Engineer: The target is NADH dehydrogenase [ubiquinone] 1 alpha subcomplex assembly factor 3 from Roseobacteraceae, possibly just one domain: MAREGQTMIGQGMQLNEVTFSEARPVDGYGPGFFRVGGVLHNGALLVTATRLSSWGGYEDSASLIALVGTVDVVFIGTGSEIAHIPTALRQKLEEAGLGVEVMNSPAACRTYNVLLSEGRRIALAVLPV

The starting nanobody, numbered sequentially, is: QVQLVESGGGLVQPGGSLRLSCAASGFRVKNYSMGWFRQDPGKEREFVAALNGLLRTTAYADSVKGRFTISRDNAKNTLYLQMNNPKPEDTAVYYCARFESPFVPPKPENVAYWGQGTQVTVSS

Folding the sequences together gives this model.
């Protein structure tokens, strides 16, 4: 069950972070968006078993570093095709103790869903296709 | 920067035992797929054992199964290879490796980082 964390658009609420009472898979995607737990989200996302928020992309290392201690591995989805991530980003995350796995975004979502269903402590940081 | 430093190699008698260590820095071993390879002069590196930290599985080459055990100590950030009942054909330089991904086969072309190697010699 997903729960909006902060505000609701149009009624004084604004979607900045969604908190889950139970883990939600990425159940769809397309150009510029993802569907998580049946709800559409535009742009890059950062997803865990308990939360979903916007991700600032490769420049947003701070959101990923904040996960140290709550997740072990971050899957980074590079969009429609696999690509290298900045070396400095990978080094910063690894030295902080996070595992880093890089895939195209469809593969990252599928892998995330499988490991999430097994109760693994993981995060998905994914660029849209 | 990622570094892998092997130690524990040397001379061992057939039927004895030896434990190789691989001290890792720049990342946490618990989060990665890692393994041991070995190499005779003039030959390609041969897979020995792998431990997949993400998937929590192990794999062994048929030639060492039942005799060698791969393990890790997350607190020391160290990977081990316990070599029991070694044979003369186990003589080689042993290399610690971190694979590119937990989702690739444990082959030399899928290794992202190698250690410098440690010599193991099994005397007759």

Analyst: All structures and effects of changes here are computed, not measured.

Engineer: The first round changes the binder's R to L at position 28 and F to T at position 103. What did they touch?

Analyst: R28 in CDR1 rests against target G97, and F103 in CDR3 against target F75, M103 and T111. The pair scores far below the start, with no reliable placement. Losing a ring from that greasy patch could hurt, but either change may be responsible.

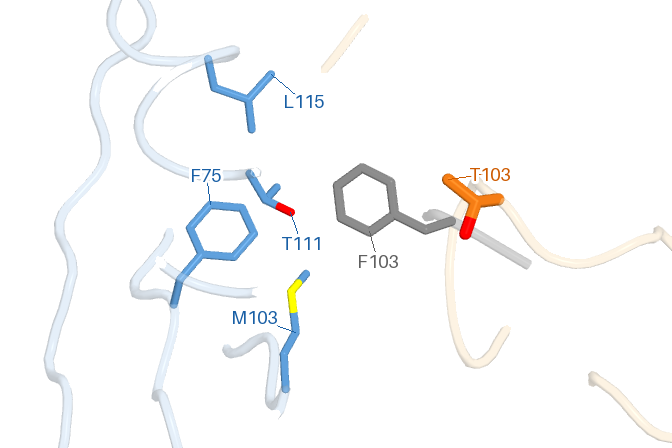
F to T at position 103, overlaid on the earlier pose near target F75, M103, T111 and L115, with old side chain gray, new orange and target blue. These views use one predicted model apiece and draw its polar contacts as dashes; a bond that most other predictions lack is treated as absent in the text.

Engineer: What about R to G at position 56, in CDR2?

Analyst: R56 lies against target R120, despite their matching charges. The change is a large predicted loss, and the binding pose becomes uncertain. Glycine may loosen the loop more than removing the repulsion helps.

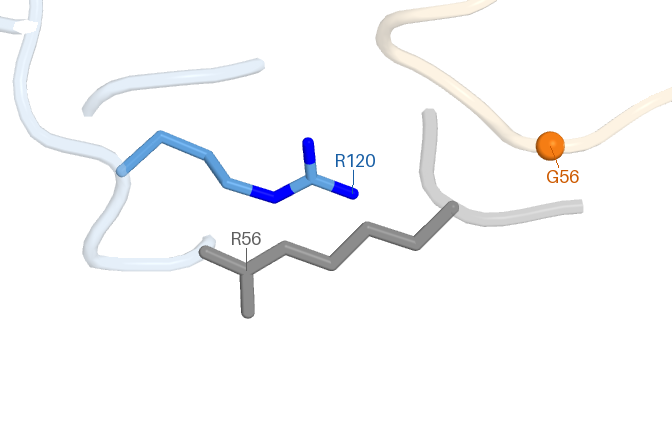
R to G at position 56, beside target R120.

Engineer: Next, L to Q at position 55, with F to H at position 103?

Analyst: L55 grazes target L115 and R120, while F103 covers the greasy patch. Together they are computed to be very unfavorable, leaving no dependable pose. Both add polarity near hydrophobic surface, so either could be the cause.

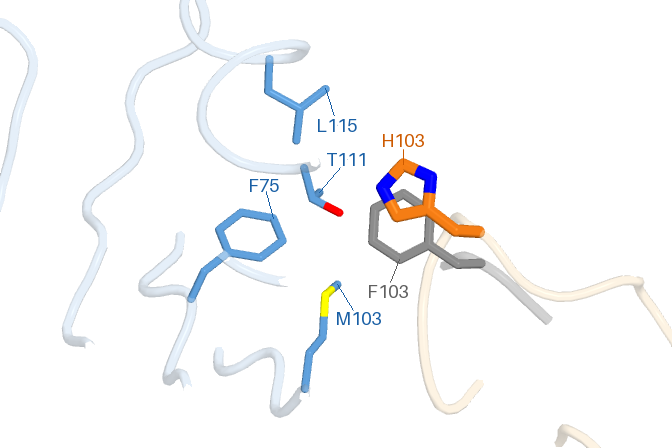
F to H at position 103, near target F75, M103, T111 and L115.

Engineer: And F to V at position 27, with Y to F at position 32?

Analyst: F27 brushes target E94. Y32 lies against target E94 and G99, hydrogen bonding to E94 and the V100 backbone. Predicted affinity decreases sharply, and the placement is unclear. The missing hydroxyl may matter, though so could shrinking residue 27.

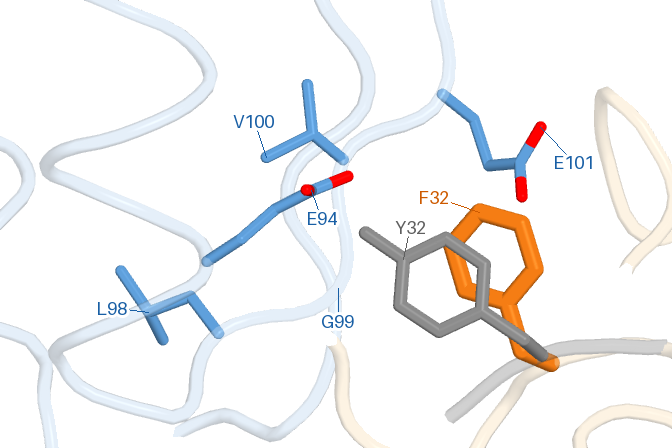
Y to F at position 32, overlaid on the earlier pose near target E94 and L98 through E101.

Engineer: How does N to D at position 31 fare?

Analyst: N31 nestles against target D72, V73 and G99, hydrogen bonding to the D72 and G97 backbones. The variant is predicted to bind far worse, without a settled pose. Aspartate probably cannot replace the amide as a donor, and brings negative charge beside D72.

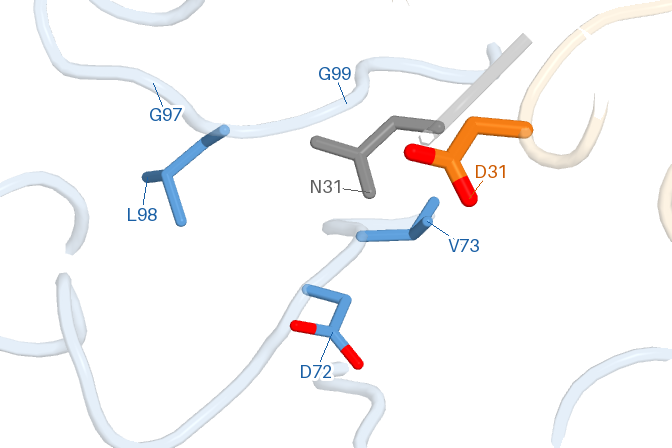
N to D at position 31, near target D72, V73, G97, L98 and G99.

Engineer: What of R to N at position 56, plus R to Y at position 98?

Analyst: R56 touches target R120. R98 in CDR3 forms a salt bridge with target E94, near the like-charged R90. This scores far below the start, with no trustworthy pose. Tyrosine cannot make that bridge, but the two effects are inseparable here.

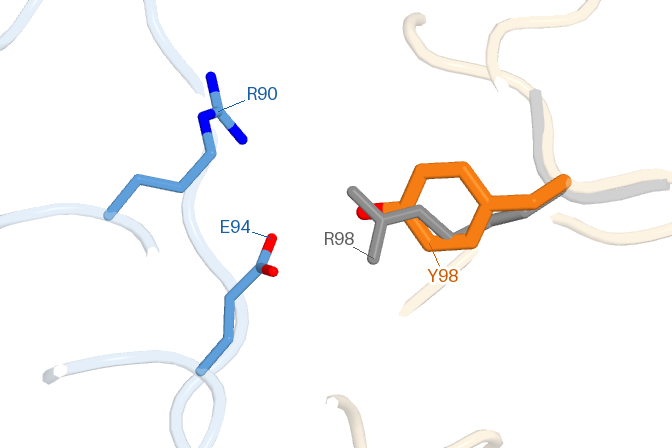
R to Y at position 98, overlaid on the earlier pose near target R90 and E94.

Engineer: Then M to L at position 34?

Analyst: M34 in CDR1 has no consistent contact with the target. The change is a predicted gain, so L34 enters the best design so far. It also stays off the target, and binder L54 loses contact with target F75. The contacts don't explain the gain.

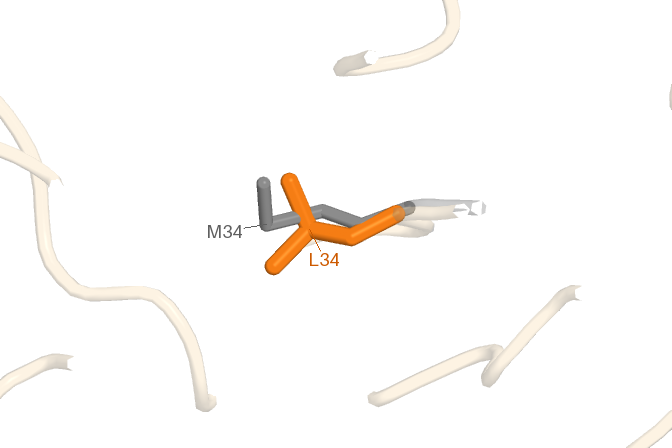
M to L at position 34, with no target residue close enough to draw.

Engineer: On that design, L to F at position 54?

Analyst: L54 in CDR2 touches target L115, and its backbone hydrogen bonds to target R120. Predicted affinity decreases steeply, and no convincing pose emerges. The ring may not fit with the loops as they stand.

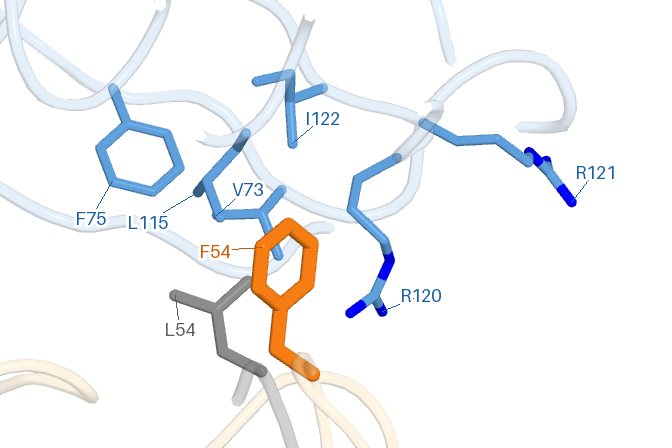
L to F at position 54, near target V73, F75, L115 and R120 through I122.

Engineer: What about G to E at position 26?

Analyst: G26 in CDR1 skims target E94 and E95. The change is computed to be strongly unfavorable, leaving the pose in doubt. Glutamate would plausibly repel those acids, or strain a turn suited to glycine.

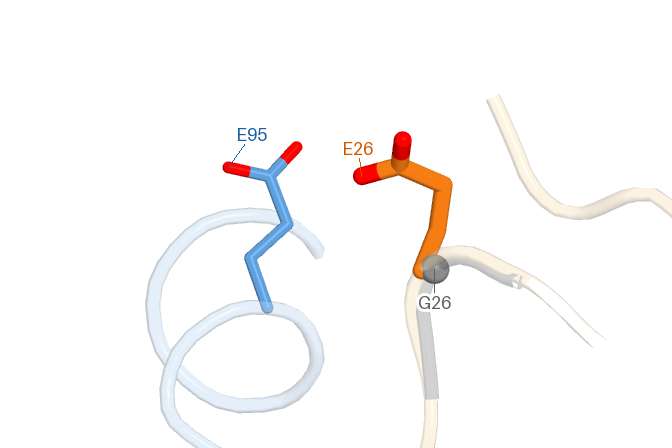
G to E at position 26, beside target E95.

Engineer: And R to G at position 28?

Analyst: R28 leans on target G97. The variant scores below the best design so far. G28 only grazes target E94, and binder N31 loses its bond to target G97 and its contact with G99. Arginine may help position its neighbors.

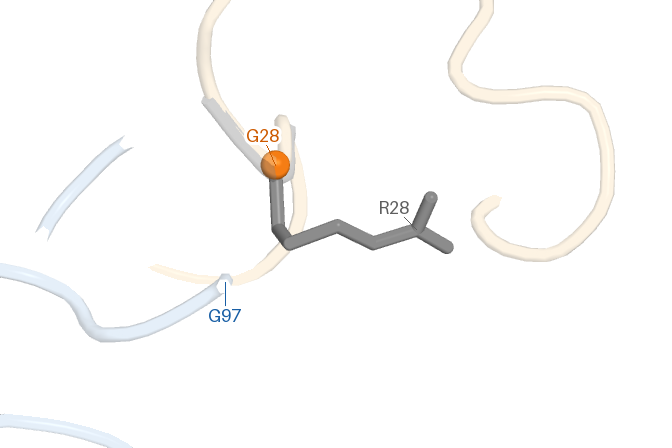
R to G at position 28, beside target G97.

Engineer: What about R to K at position 28?

Analyst: Starting from the same G97 contact, this is a predicted loss. Lysine keeps both contact and charge, so the contacts offer no explanation. Arginine's flat, broad tip may matter.

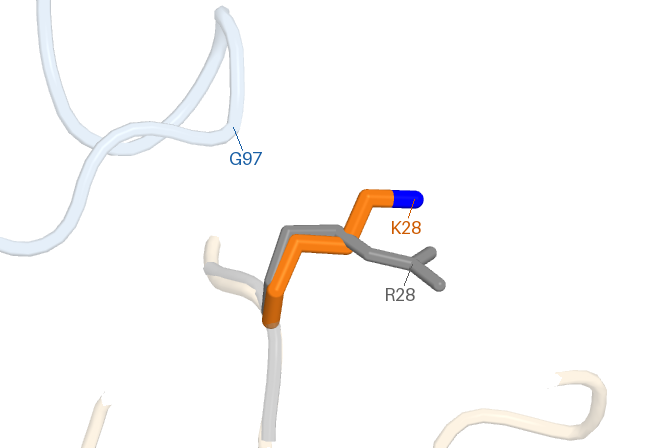
R to K at position 28, beside target G97.

Engineer: Now F to W at position 103?

Analyst: F103 sits on target F75, M103 and T111. Tryptophan is predicted to bind much worse, with no reliable placement. The patch may be too tight for the larger ring system.

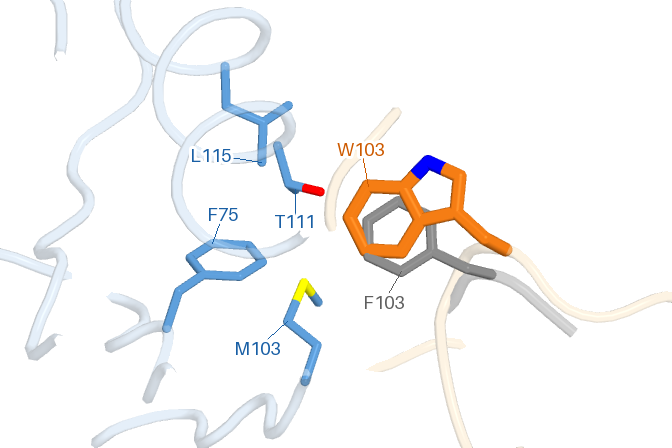
F to W at position 103, near target F75, M103, T111 and L115.

Engineer: And Y to F at position 32, by itself?

Analyst: Y32 hydrogen bonds to target E94 and the V100 backbone. It is a large predicted loss. F32 still lies against target E94 and G99, but both bonds vanish, which points to the hydroxyl as key.

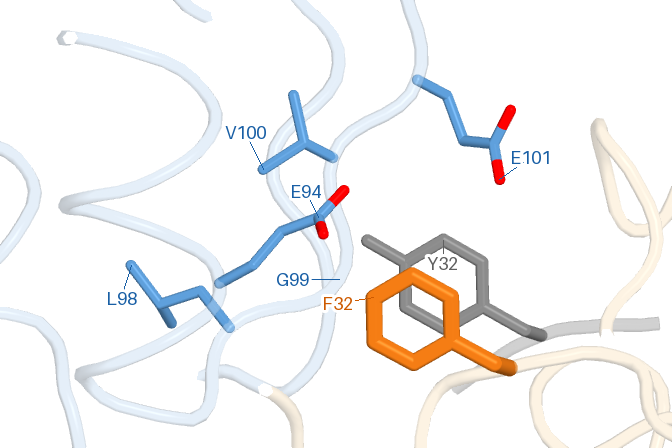
Y to F at position 32, near target E94 and L98 through E101.

Engineer: What does P to L at position 102 do?

Analyst: P102 in CDR3 rests on target E101. Predicted affinity increases greatly, and this becomes the best design so far. L102 also reaches target V73, and its backbone hydrogen bonds to E101. Binder S101 gains a bond to E101 too, and F103 now touches it. Binder L54 shifts from target L115 to I122, while R56 stops resting on R120. Replacing proline frees a backbone NH and probably lets the loop settle closer.

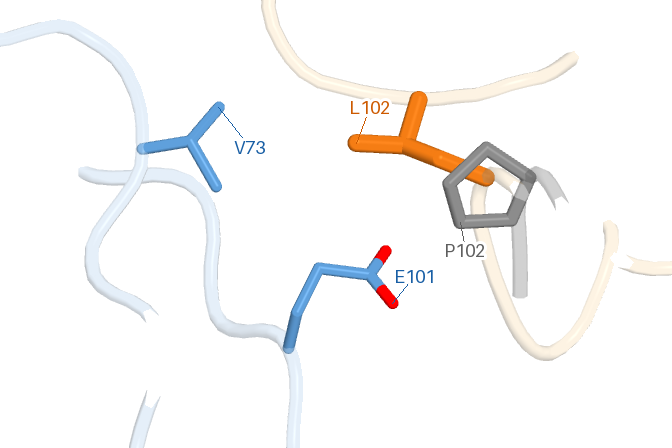
P to L at position 102, near target V73 and E101.

Engineer: From there, R to K at position 98?

Analyst: R98 makes the salt bridge to target E94. The change is computed to be unfavorable. K98 holds no lasting contact, and binder Y32 and F103 lose their packing against target E94 and E101, respectively. Lysine may lack the reach or geometry required.

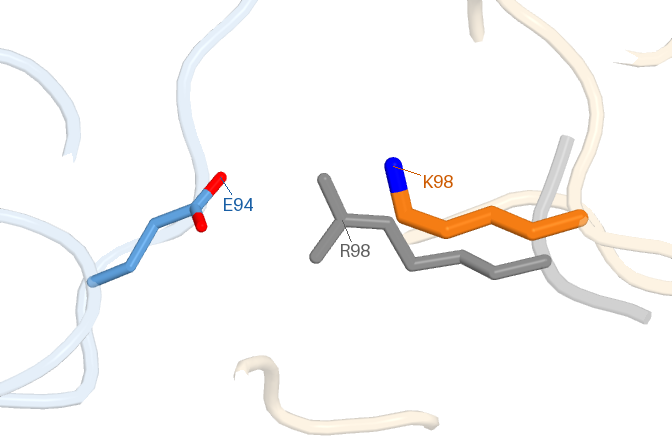
R to K at position 98, beside target E94.

Engineer: Next, L to F at position 54, with V to A at position 104?

Analyst: L54 now touches target V73 and I122, while V104 in CDR3 has no regular target contact. The pair scores above the best design so far and is kept. F54 spans target D72, V73, R120 and I122, with a backbone hydrogen bond to R120. A104 stays off the target, and F103 leaves target E101. Since F54 scored poorly earlier, L102 or A104 may make room for it, but neither change in this pair can take sole credit.

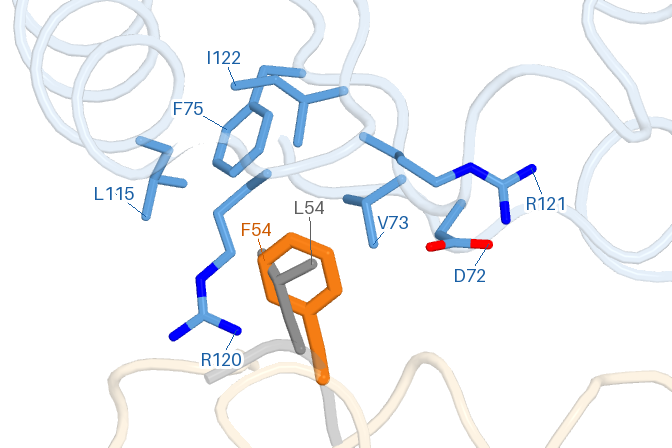
L to F at position 54, near target D72, V73, F75, L115 and R120 through I122.

Engineer: And N to Y at position 31, with Y to W at position 32?

Analyst: N31 bonds to the target's D72 and G97 backbones, and Y32 to target E94 and the V100 backbone. The pair is predicted to bind worse. Y31 touches and hydrogen bonds to D72 alone, while W32 lies on E94, G99 and V100 without hydrogen bonds. Binder K30 loses its salt bridge to D72. Binder F54 and F103 gain target L115 and E101, respectively, but extra packing apparently cannot replace the polar network.

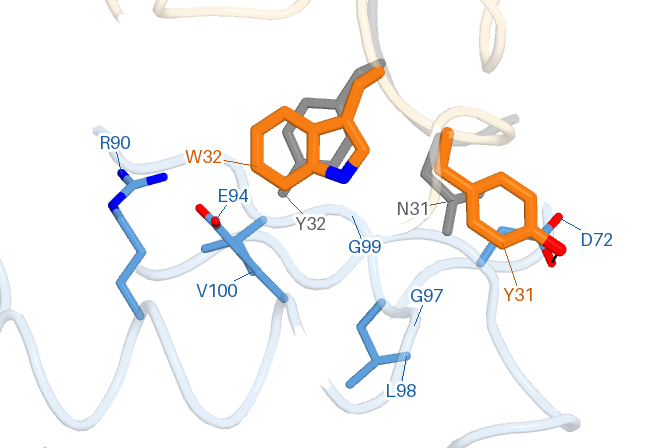
N to Y at position 31 and Y to W at position 32, near target D72, R90, E94 and G97 through V100.

Engineer: Which design comes out best overall?

Analyst: The one carrying L34, F54, L102 and A104, which scores far above the start with a confidently predicted interface: QVQLVESGGGLVQPGGSLRLSCAASGFRVKNYSLGWFRQDPGKEREFVAALNGFLRTTAYADSVKGRFTISRDNAKNTLYLQMNNPKPEDTAVYYCARFESLFAPPKPENVAYWGQGTQVTVSS

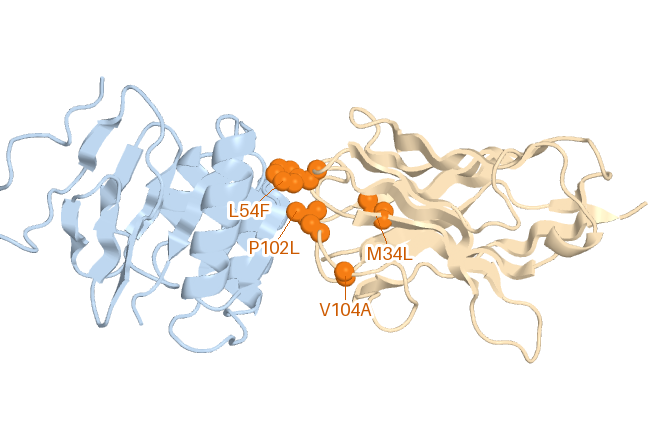
The final complex, target pale blue and binder pale orange, with side chains that differ from the start as orange spheres.

Engineer: So what does this target want from a binder?

Analyst: The predictions favor precise polar contacts beside fitted hydrophobic ones. On the polar side, the binder keeps an amide at 31 for the target backbone, tyrosine at 32 and arginine at 98 for target E94, and K30 opposite target D72. Arginine is preferred at 28 and glycine at 26.

On the hydrophobic side, they favor F103 on target F75, M103 and T111, and leucine at 102, which reaches target V73 while its backbone bonds to E101. Leucine also suits position 34, away from the interface. Phenylalanine at 54 is favored only in the design with L102 and A104.

They disfavor acids at 26 or 31, glycine at 28 or 56, tryptophan at 103, losing the hydroxyl at 32, and lysine in place of arginine at 28 or 98.